# A minibinder against an ABM domain-containing protein, swap by swap

Our starting design was a helical minibinder of 84 residues. It sat with its first and third helices against a largely helical, acidic face of the target, an ABM domain-containing protein.

The starting design: SKKRRQLSEAEEAAALAEMKRMIEEYGKNGGDAEELVKKILEKHPDVSNLDVPLAFVLQRDKLSPAQAAEVKKALKKVLKARDQ

The target: MSCIVIADFFVKPGGSEEFMEWANNDIFPGTRDYEGNVSIEAYVNQDDENQITFYEEWESRKHHEVYLEFRGTDGTMDYIEKMSENPPNIRYFDK

Predicted starting complex, target first:
């Protein structure tokens, strides 16, 4: 059963353009090649330019959890912490 | 606040594995969620503020709903204070 993942990021003022470039150029190619990824895209909130949302589809929640464990080991969490005003929020939904 | 050392991939993987074990133990035995988060950070002082919530996401099926709620509150409180 496929799974929708919505991850909300709260980027420090002035950092959203860099964060979007990093996501699209440095992260998402690897995400799209990772086992179980169906799609991933990032969007800037029109009402709060510092809020960025990743909208993702995965073959299962477990596939996303395995992917997250990988990202927990490659420095991605340190980068996100540095760029963020507040911790991200992750939600999982049935498709 | 104090700058944390950047961990290698192997160090990150080892820290994450141990945090997952500590969370599983909490799920089995109960206890104070705030003390758990503080103990994790004492043992792993260089992990990012996102590594601890990640470990809880990975262990979600080891916690009761009440434990998960207590952990969510503890994470917000302890991690906000960590680098101030």
């Amino acid at each position: 059963m496929s799974c929708i993942v919505i991850a909300d990021f709260f980027v420090k003022p002035g950092g959203s353009e860099e964060f979007m470039e990093w996501a699209n150029n440095d992260i998402f190619p690897g995400t799209r090649d990772y086992e179980g990824n169906v799609s991933i895209e990032a969007y800037v909130n029109q009402d709060d330019e510092n809020q960025i949302t990743f909208y993702e589809e995965w073959e299962s929640r477990k596939h996303h959890e395995v992917y997250l464990e990988f990202r927990g080991t490659d420095g991605t969490m340190d980068y996100i912490e540095k760029m963020s005003e507040n911790p991200p929020n992750i939600r999982y939904f049935d498709k | 606040s104090k700058k944390r050392r950047q961990l290698s991939e192997a160090e990150e993987a080892a820290a994450l594995a141990e945090m997952k074990r500590m969370i599983e133990e909490y799920g089995k035995n109960g206890g104070d969620a705030e003390e758990l988060v503080k103990k994790i950070l004492e043992k792993h002082p260089d992990v990012s503020n996102l590594d601890v919530p990640l470990a809880f996401v990975l262990q979600r099926d080891k916690l009761s709903p009440a434990q998960a709620a207590e952990v969510k509150k503890a994470l917000k409180k302890v991690l906000k204070a960590r680098d101030q």

Every structure here was predicted, and every effect rests on a computed assessment of the interface rather than a measurement.

At the centre, binder L50 and L54 covered a greasy patch around target M77. Around them, binder R4 and N49 held target E81, binder K20 paired with target E69, and binder L58 lay along target E65 and E69. Some like charges also met: binder E12 and D51 near target D78, binder D83 near target E81, and binder R60 beside target R61. Each mutant was compared with the baseline, meaning the best design up to that point.

## L50A

Grafting L50A onto the starting design greatly loosened its predicted grip. This leucine, at the start of helix 3, had nestled among target M77, I80, E81 and P88. With alanine, the binder could not be placed reliably at all. Presumably a lone methyl group left too much of that patch uncovered.

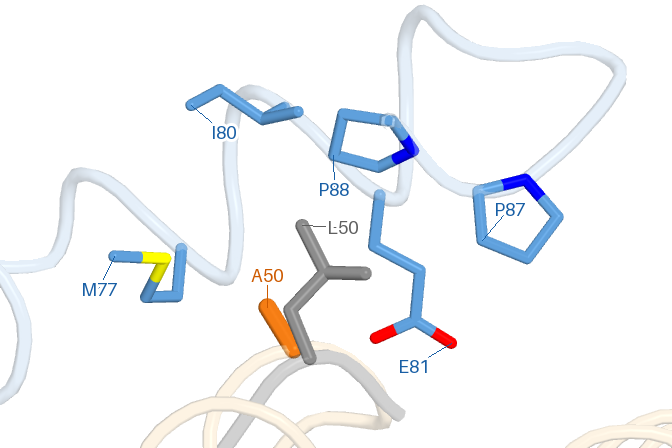
L50A laid onto the earlier pose, with the old side chain gray, the new one orange, and target M77, I80, E81, P87 and P88 blue. Dashes in these pictures mark polar contacts in a single prediction; the text goes by what most predictions agree on, which may be fewer bonds.

## E12R

When the binder took on E12R, its modelled engagement was greatly enhanced. The glutamate on helix 1 had touched target T73 while holding a negative charge near target D78. Arginine still touched T73, reached target G75 and made a salt bridge with D78. Turning repulsion into attraction probably explained the gain, and this mutant became the baseline.

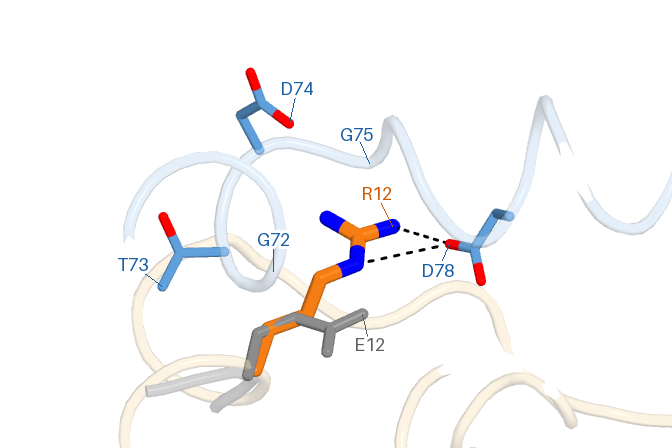
E12R beside target T73, G75 and D78.

## Q59A

Q59A was evaluated next, and the prediction for binding was strongly unfavorable. Neither glutamine nor alanine at this helix 3 position kept up any contact with the target, so the contacts did not explain the loss. The baseline kept Q59.

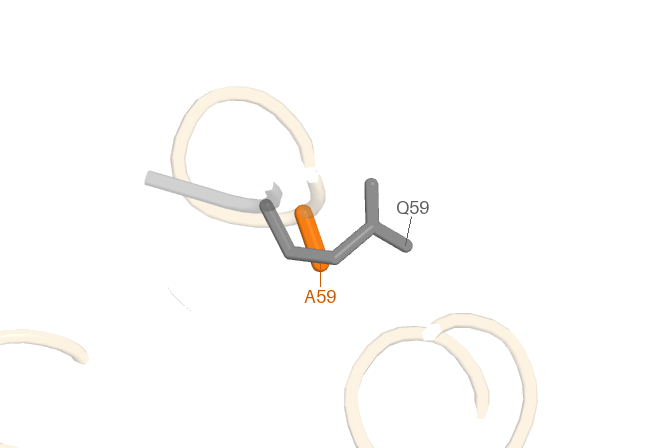
Q59A, with no target residue near enough to be drawn.

## R4Q

Putting R4Q on the baseline weakened its computed hold sharply. Arginine, in the binder's opening loop, had formed a salt bridge with target E81, whereas neutral glutamine found no lasting partner. Binder D83 also ceased to sit near E81, but that relief apparently could not repay the lost bridge.

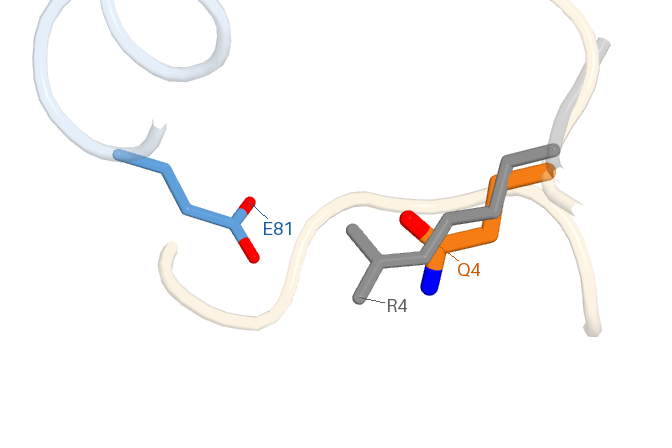
R4Q near target E81.

## L54E

With L54E, engagement was expected to be severely impaired. The helix 3 leucine had rested against target L68 and M77, and the mutant gave no trustworthy arrangement of the complex. Pressing a carboxylate against these nonpolar side chains, on an already acidic face, was probably too costly.

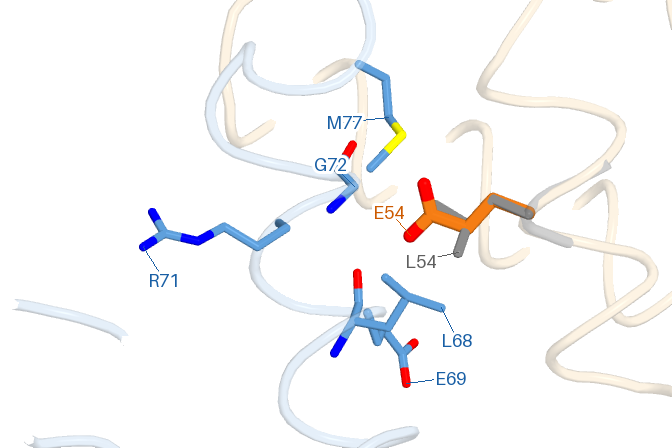
L54E laid onto the earlier pose, among target L68, E69, G72 and M77.

## R4F

For R4F, the computed call was heavily unfavorable. The bridge to target E81 disappeared, the phenylalanine settled on nothing in the target, and binder S48 lost touch with target D78. An aromatic ring seemed a poor substitute for a positive charge here.

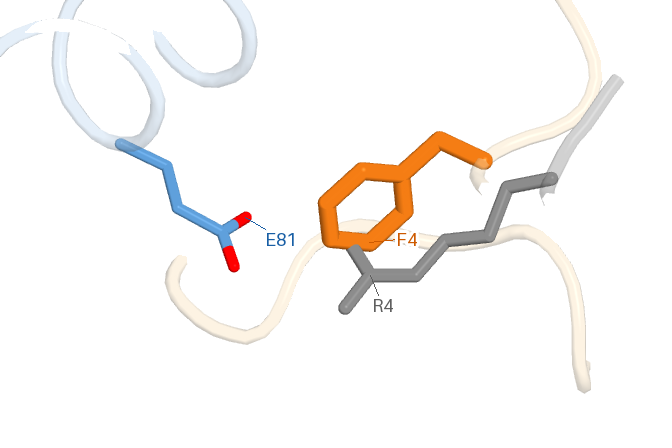
R4F near target E81.

## D51M

Grafting D51M onto the baseline improved its predicted grip. The aspartate on helix 3 had sat near target D78, acid beside acid. Methionine removed that charge and leaned on target M77. Over on helix 1, binder R12 gained a hydrogen bond to the backbone of target T73, and binder A13 met the same threonine.

Less repulsion and more nonpolar contact may both have helped, though this one swap could not separate them. The baseline now carried E12R and D51M.

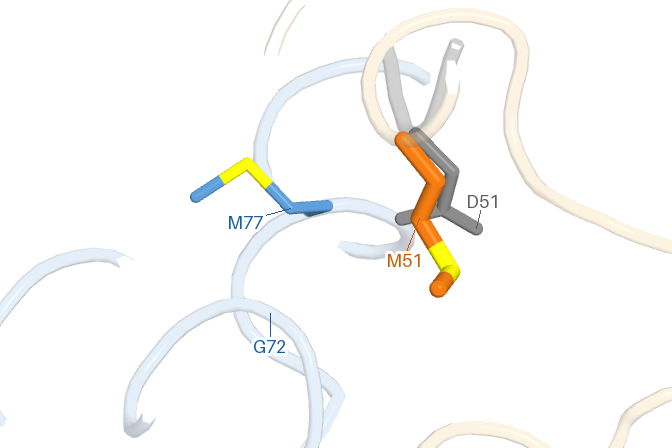
D51M beside target G72 and M77.

## S48E

Once the binder took on S48E, its modelled engagement fell steeply. This loop serine had fitted against target M77 and D78, hydrogen bonding to the M77 backbone and to target E81. Glutamate lost both bonds and brought its charge up against D78. The binder shifted, its R12 lost target G75 and the D78 bridge, and its A13 left target T73. Repulsion at one spot had apparently disturbed the wider interface.

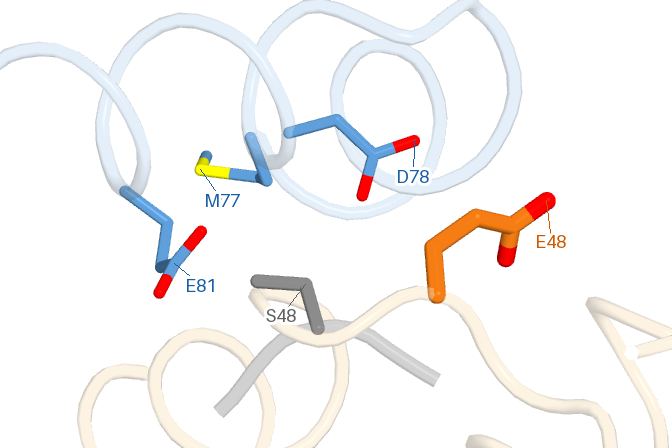
S48E facing target M77, D78 and E81.

## R4Y

R4Y was assessed for binding, and the prediction was unfavorable. Tyrosine did find somewhere to lie, against target D78 and K82, but it gave up the salt bridge to target E81. Like the glutamine and phenylalanine mutants, it suggested that the charge pair was what mattered.

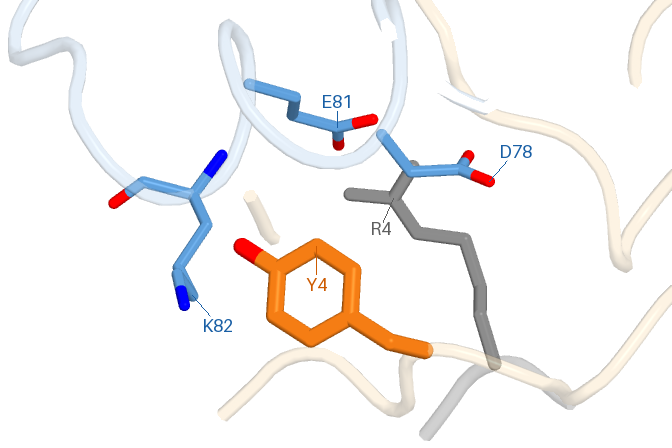
R4Y with the old binder laid onto the new pose, near target D78, E81 and K82.

## L50W

Adding L50W loosened the predicted grip by a wide margin. In this baseline, leucine touched target M77, I80, E81, P87 and P88. Tryptophan reached target S84 but let go of M77, and binder S48 lost its hydrogen bonds to M77 and E81. The ring was probably too bulky to fit as leucine had.

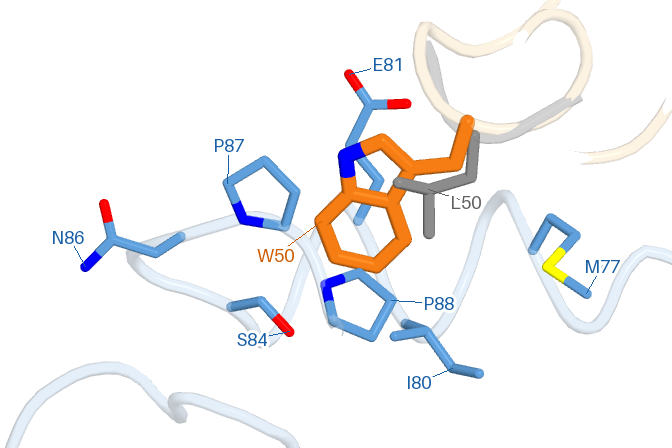
L50W among target M77, I80, E81, S84, P87 and P88.

## L50N

With L50N, engagement was predicted to be impaired. Asparagine touched target M77 and hydrogen bonded to its backbone, but abandoned leucine's other partners. Binder V57 and L58 picked up target L68, and V57 also met target Y92, while binder S48 lost its hydrogen bonds. The new contacts may explain why this mutant suffered less than those with alanine or tryptophan, but leucine stayed.

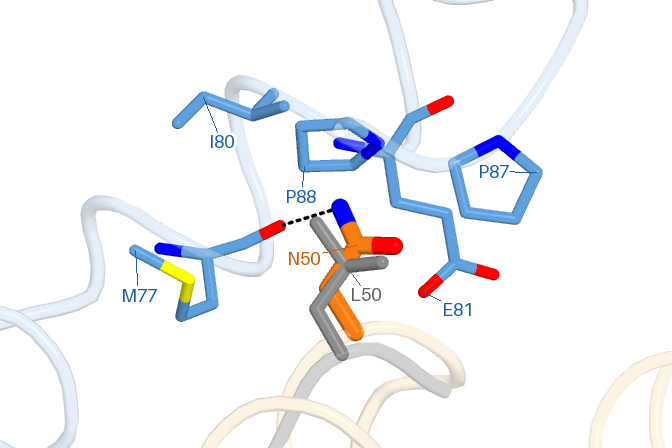
L50N among target M77, I80, E81, P87 and P88.

## L54W

The computed verdict on L54W was strongly unfavorable. Where the baseline's leucine touched target M77, tryptophan added target L68 and G72, with a hydrogen bond to the L68 backbone. Binder V57 and L58 gained contacts too. Yet binder S48 came away from M77 and lost its bond to target E81. The larger ring plausibly made its contacts at the expense of a better fit along that loop.

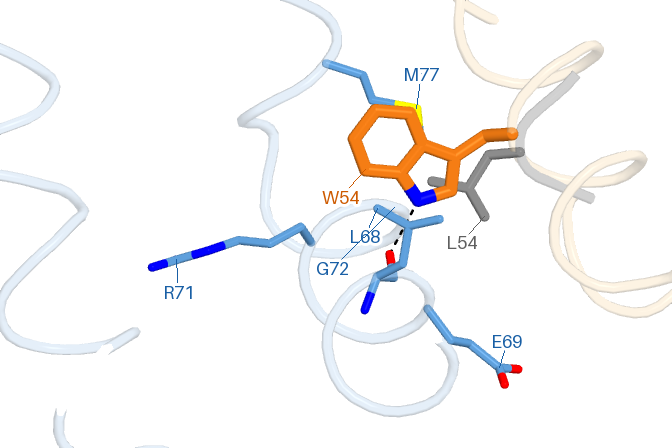
L54W beside target L68, G72 and M77.

## R12K

Grafting R12K onto the baseline loosened its modelled grip. Lysine kept the salt bridge to target D78 and still touched target T73, but lost the backbone hydrogen bond there and the contact with target G75. Binder A13 and S48 also slipped from target T73 and M77, respectively. Arginine's broad, hydrogen-bonding tip seemed to supply something beyond charge.

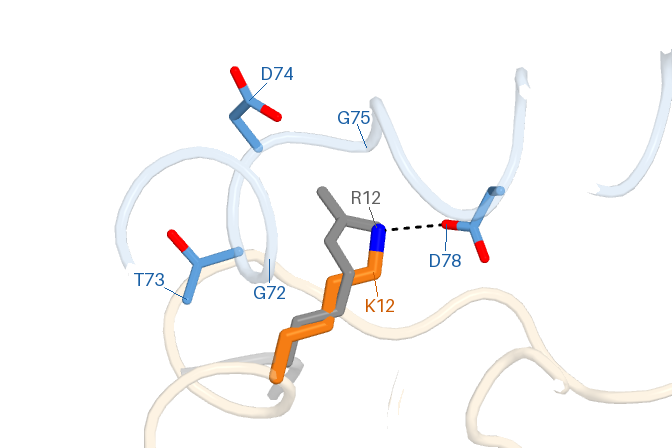
R12K beside target T73, G75 and D78.

## R12H

When the binder took on R12H, its expected engagement declined. Histidine touched target T73 and offered target D78 a hydrogen bond in place of the salt bridge. The links to target G75 and the T73 backbone went, as did the hydrogen bonds from binder S48. A shorter, mostly neutral side chain probably could not do all of arginine's jobs.

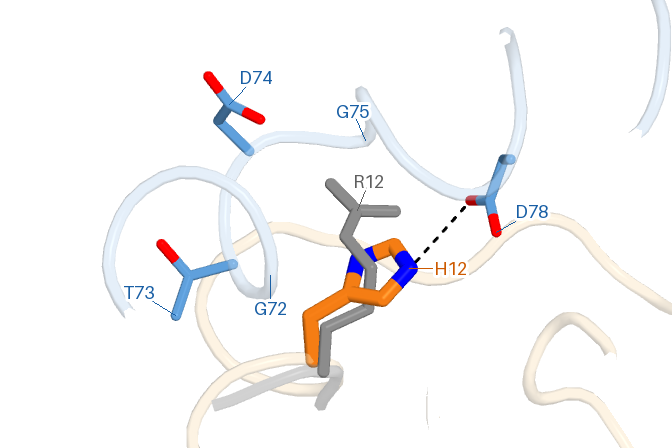
R12H beside target T73, G75 and D78.

## L58K

L58K was evaluated, and the prediction for binding was very unfavorable. Like the helix 3 leucine, lysine lay along target E65 and E69, and it added a salt bridge to E69. Binder V57 reached E65, but binder A13 left target T73, and binder S48 traded its hold on target M77 for a hydrogen bond to target D78. The extra charge pair apparently did not compensate for that rearrangement.

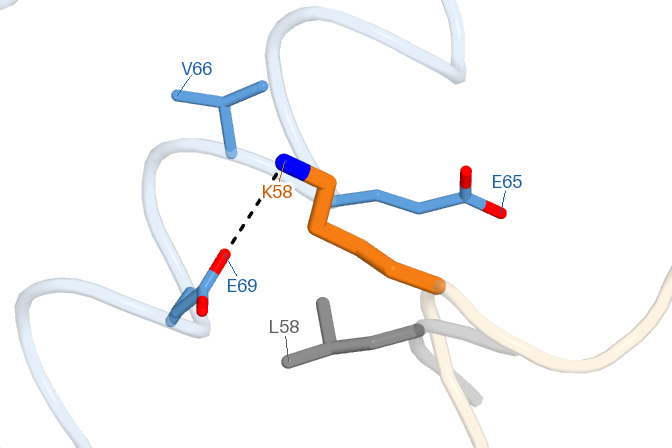
L58K facing target E65, V66 and E69.

## M51W

Putting M51W on the baseline greatly weakened its predicted hold. Tryptophan kept methionine's contact with target M77 and added target G72, but binder A13 parted from target T73, and binder S48 from M77. A rigid ring may have propped apart surfaces that flexible methionine allowed to close.

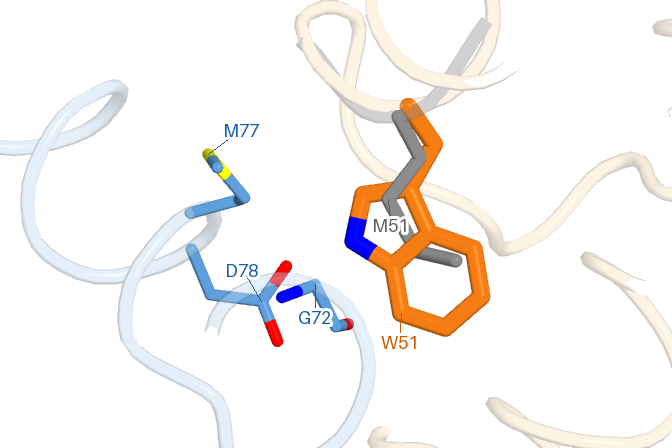
M51W beside target G72, M77 and D78.

## E12R with D51M, and what this target wanted

The best design overall carried E12R and D51M. It was predicted to bind far better than the start, with a confidently modelled interface.

Its sequence: SKKRRQLSEAERAAALAEMKRMIEEYGKNGGDAEELVKKILEKHPDVSNLMVPLAFVLQRDKLSPAQAAEVKKALKKVLKARDQ

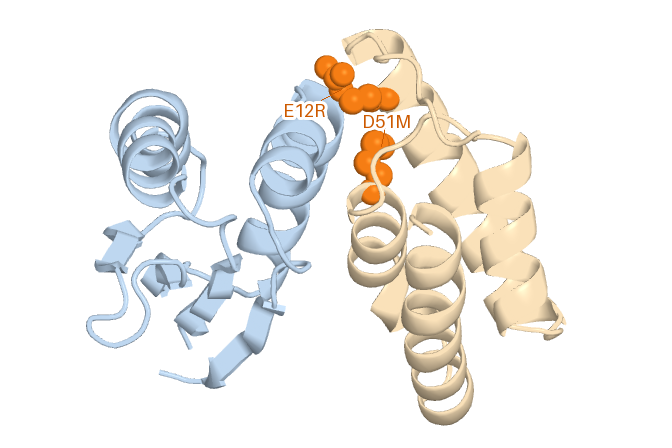
The whole final complex, with the target pale blue, the binder pale orange, and the E12R and D51M side chains as orange spheres.

The predictions favored medium-sized nonpolar side chains around target M77: binder L50, M51 and L54. At the rim, they favored arginine at binder position 4 for target E81, and at position 12 for target D78 and the T73 backbone. Binder S48 and N49 supplied hydrogen bonds beside the core. Many weaker mutants lost those of S48, although that pattern did not prove a cause. Binder L58 and Q59 were also worth keeping, the latter for no visible reason.

The predictions argued against acids at binder positions 12, 48, 51 and 54, against tryptophan in the core, and against a small or polar residue at position 50. Even an added salt bridge or a broader contact fared poorly when the existing fit around target T73 or M77 gave way.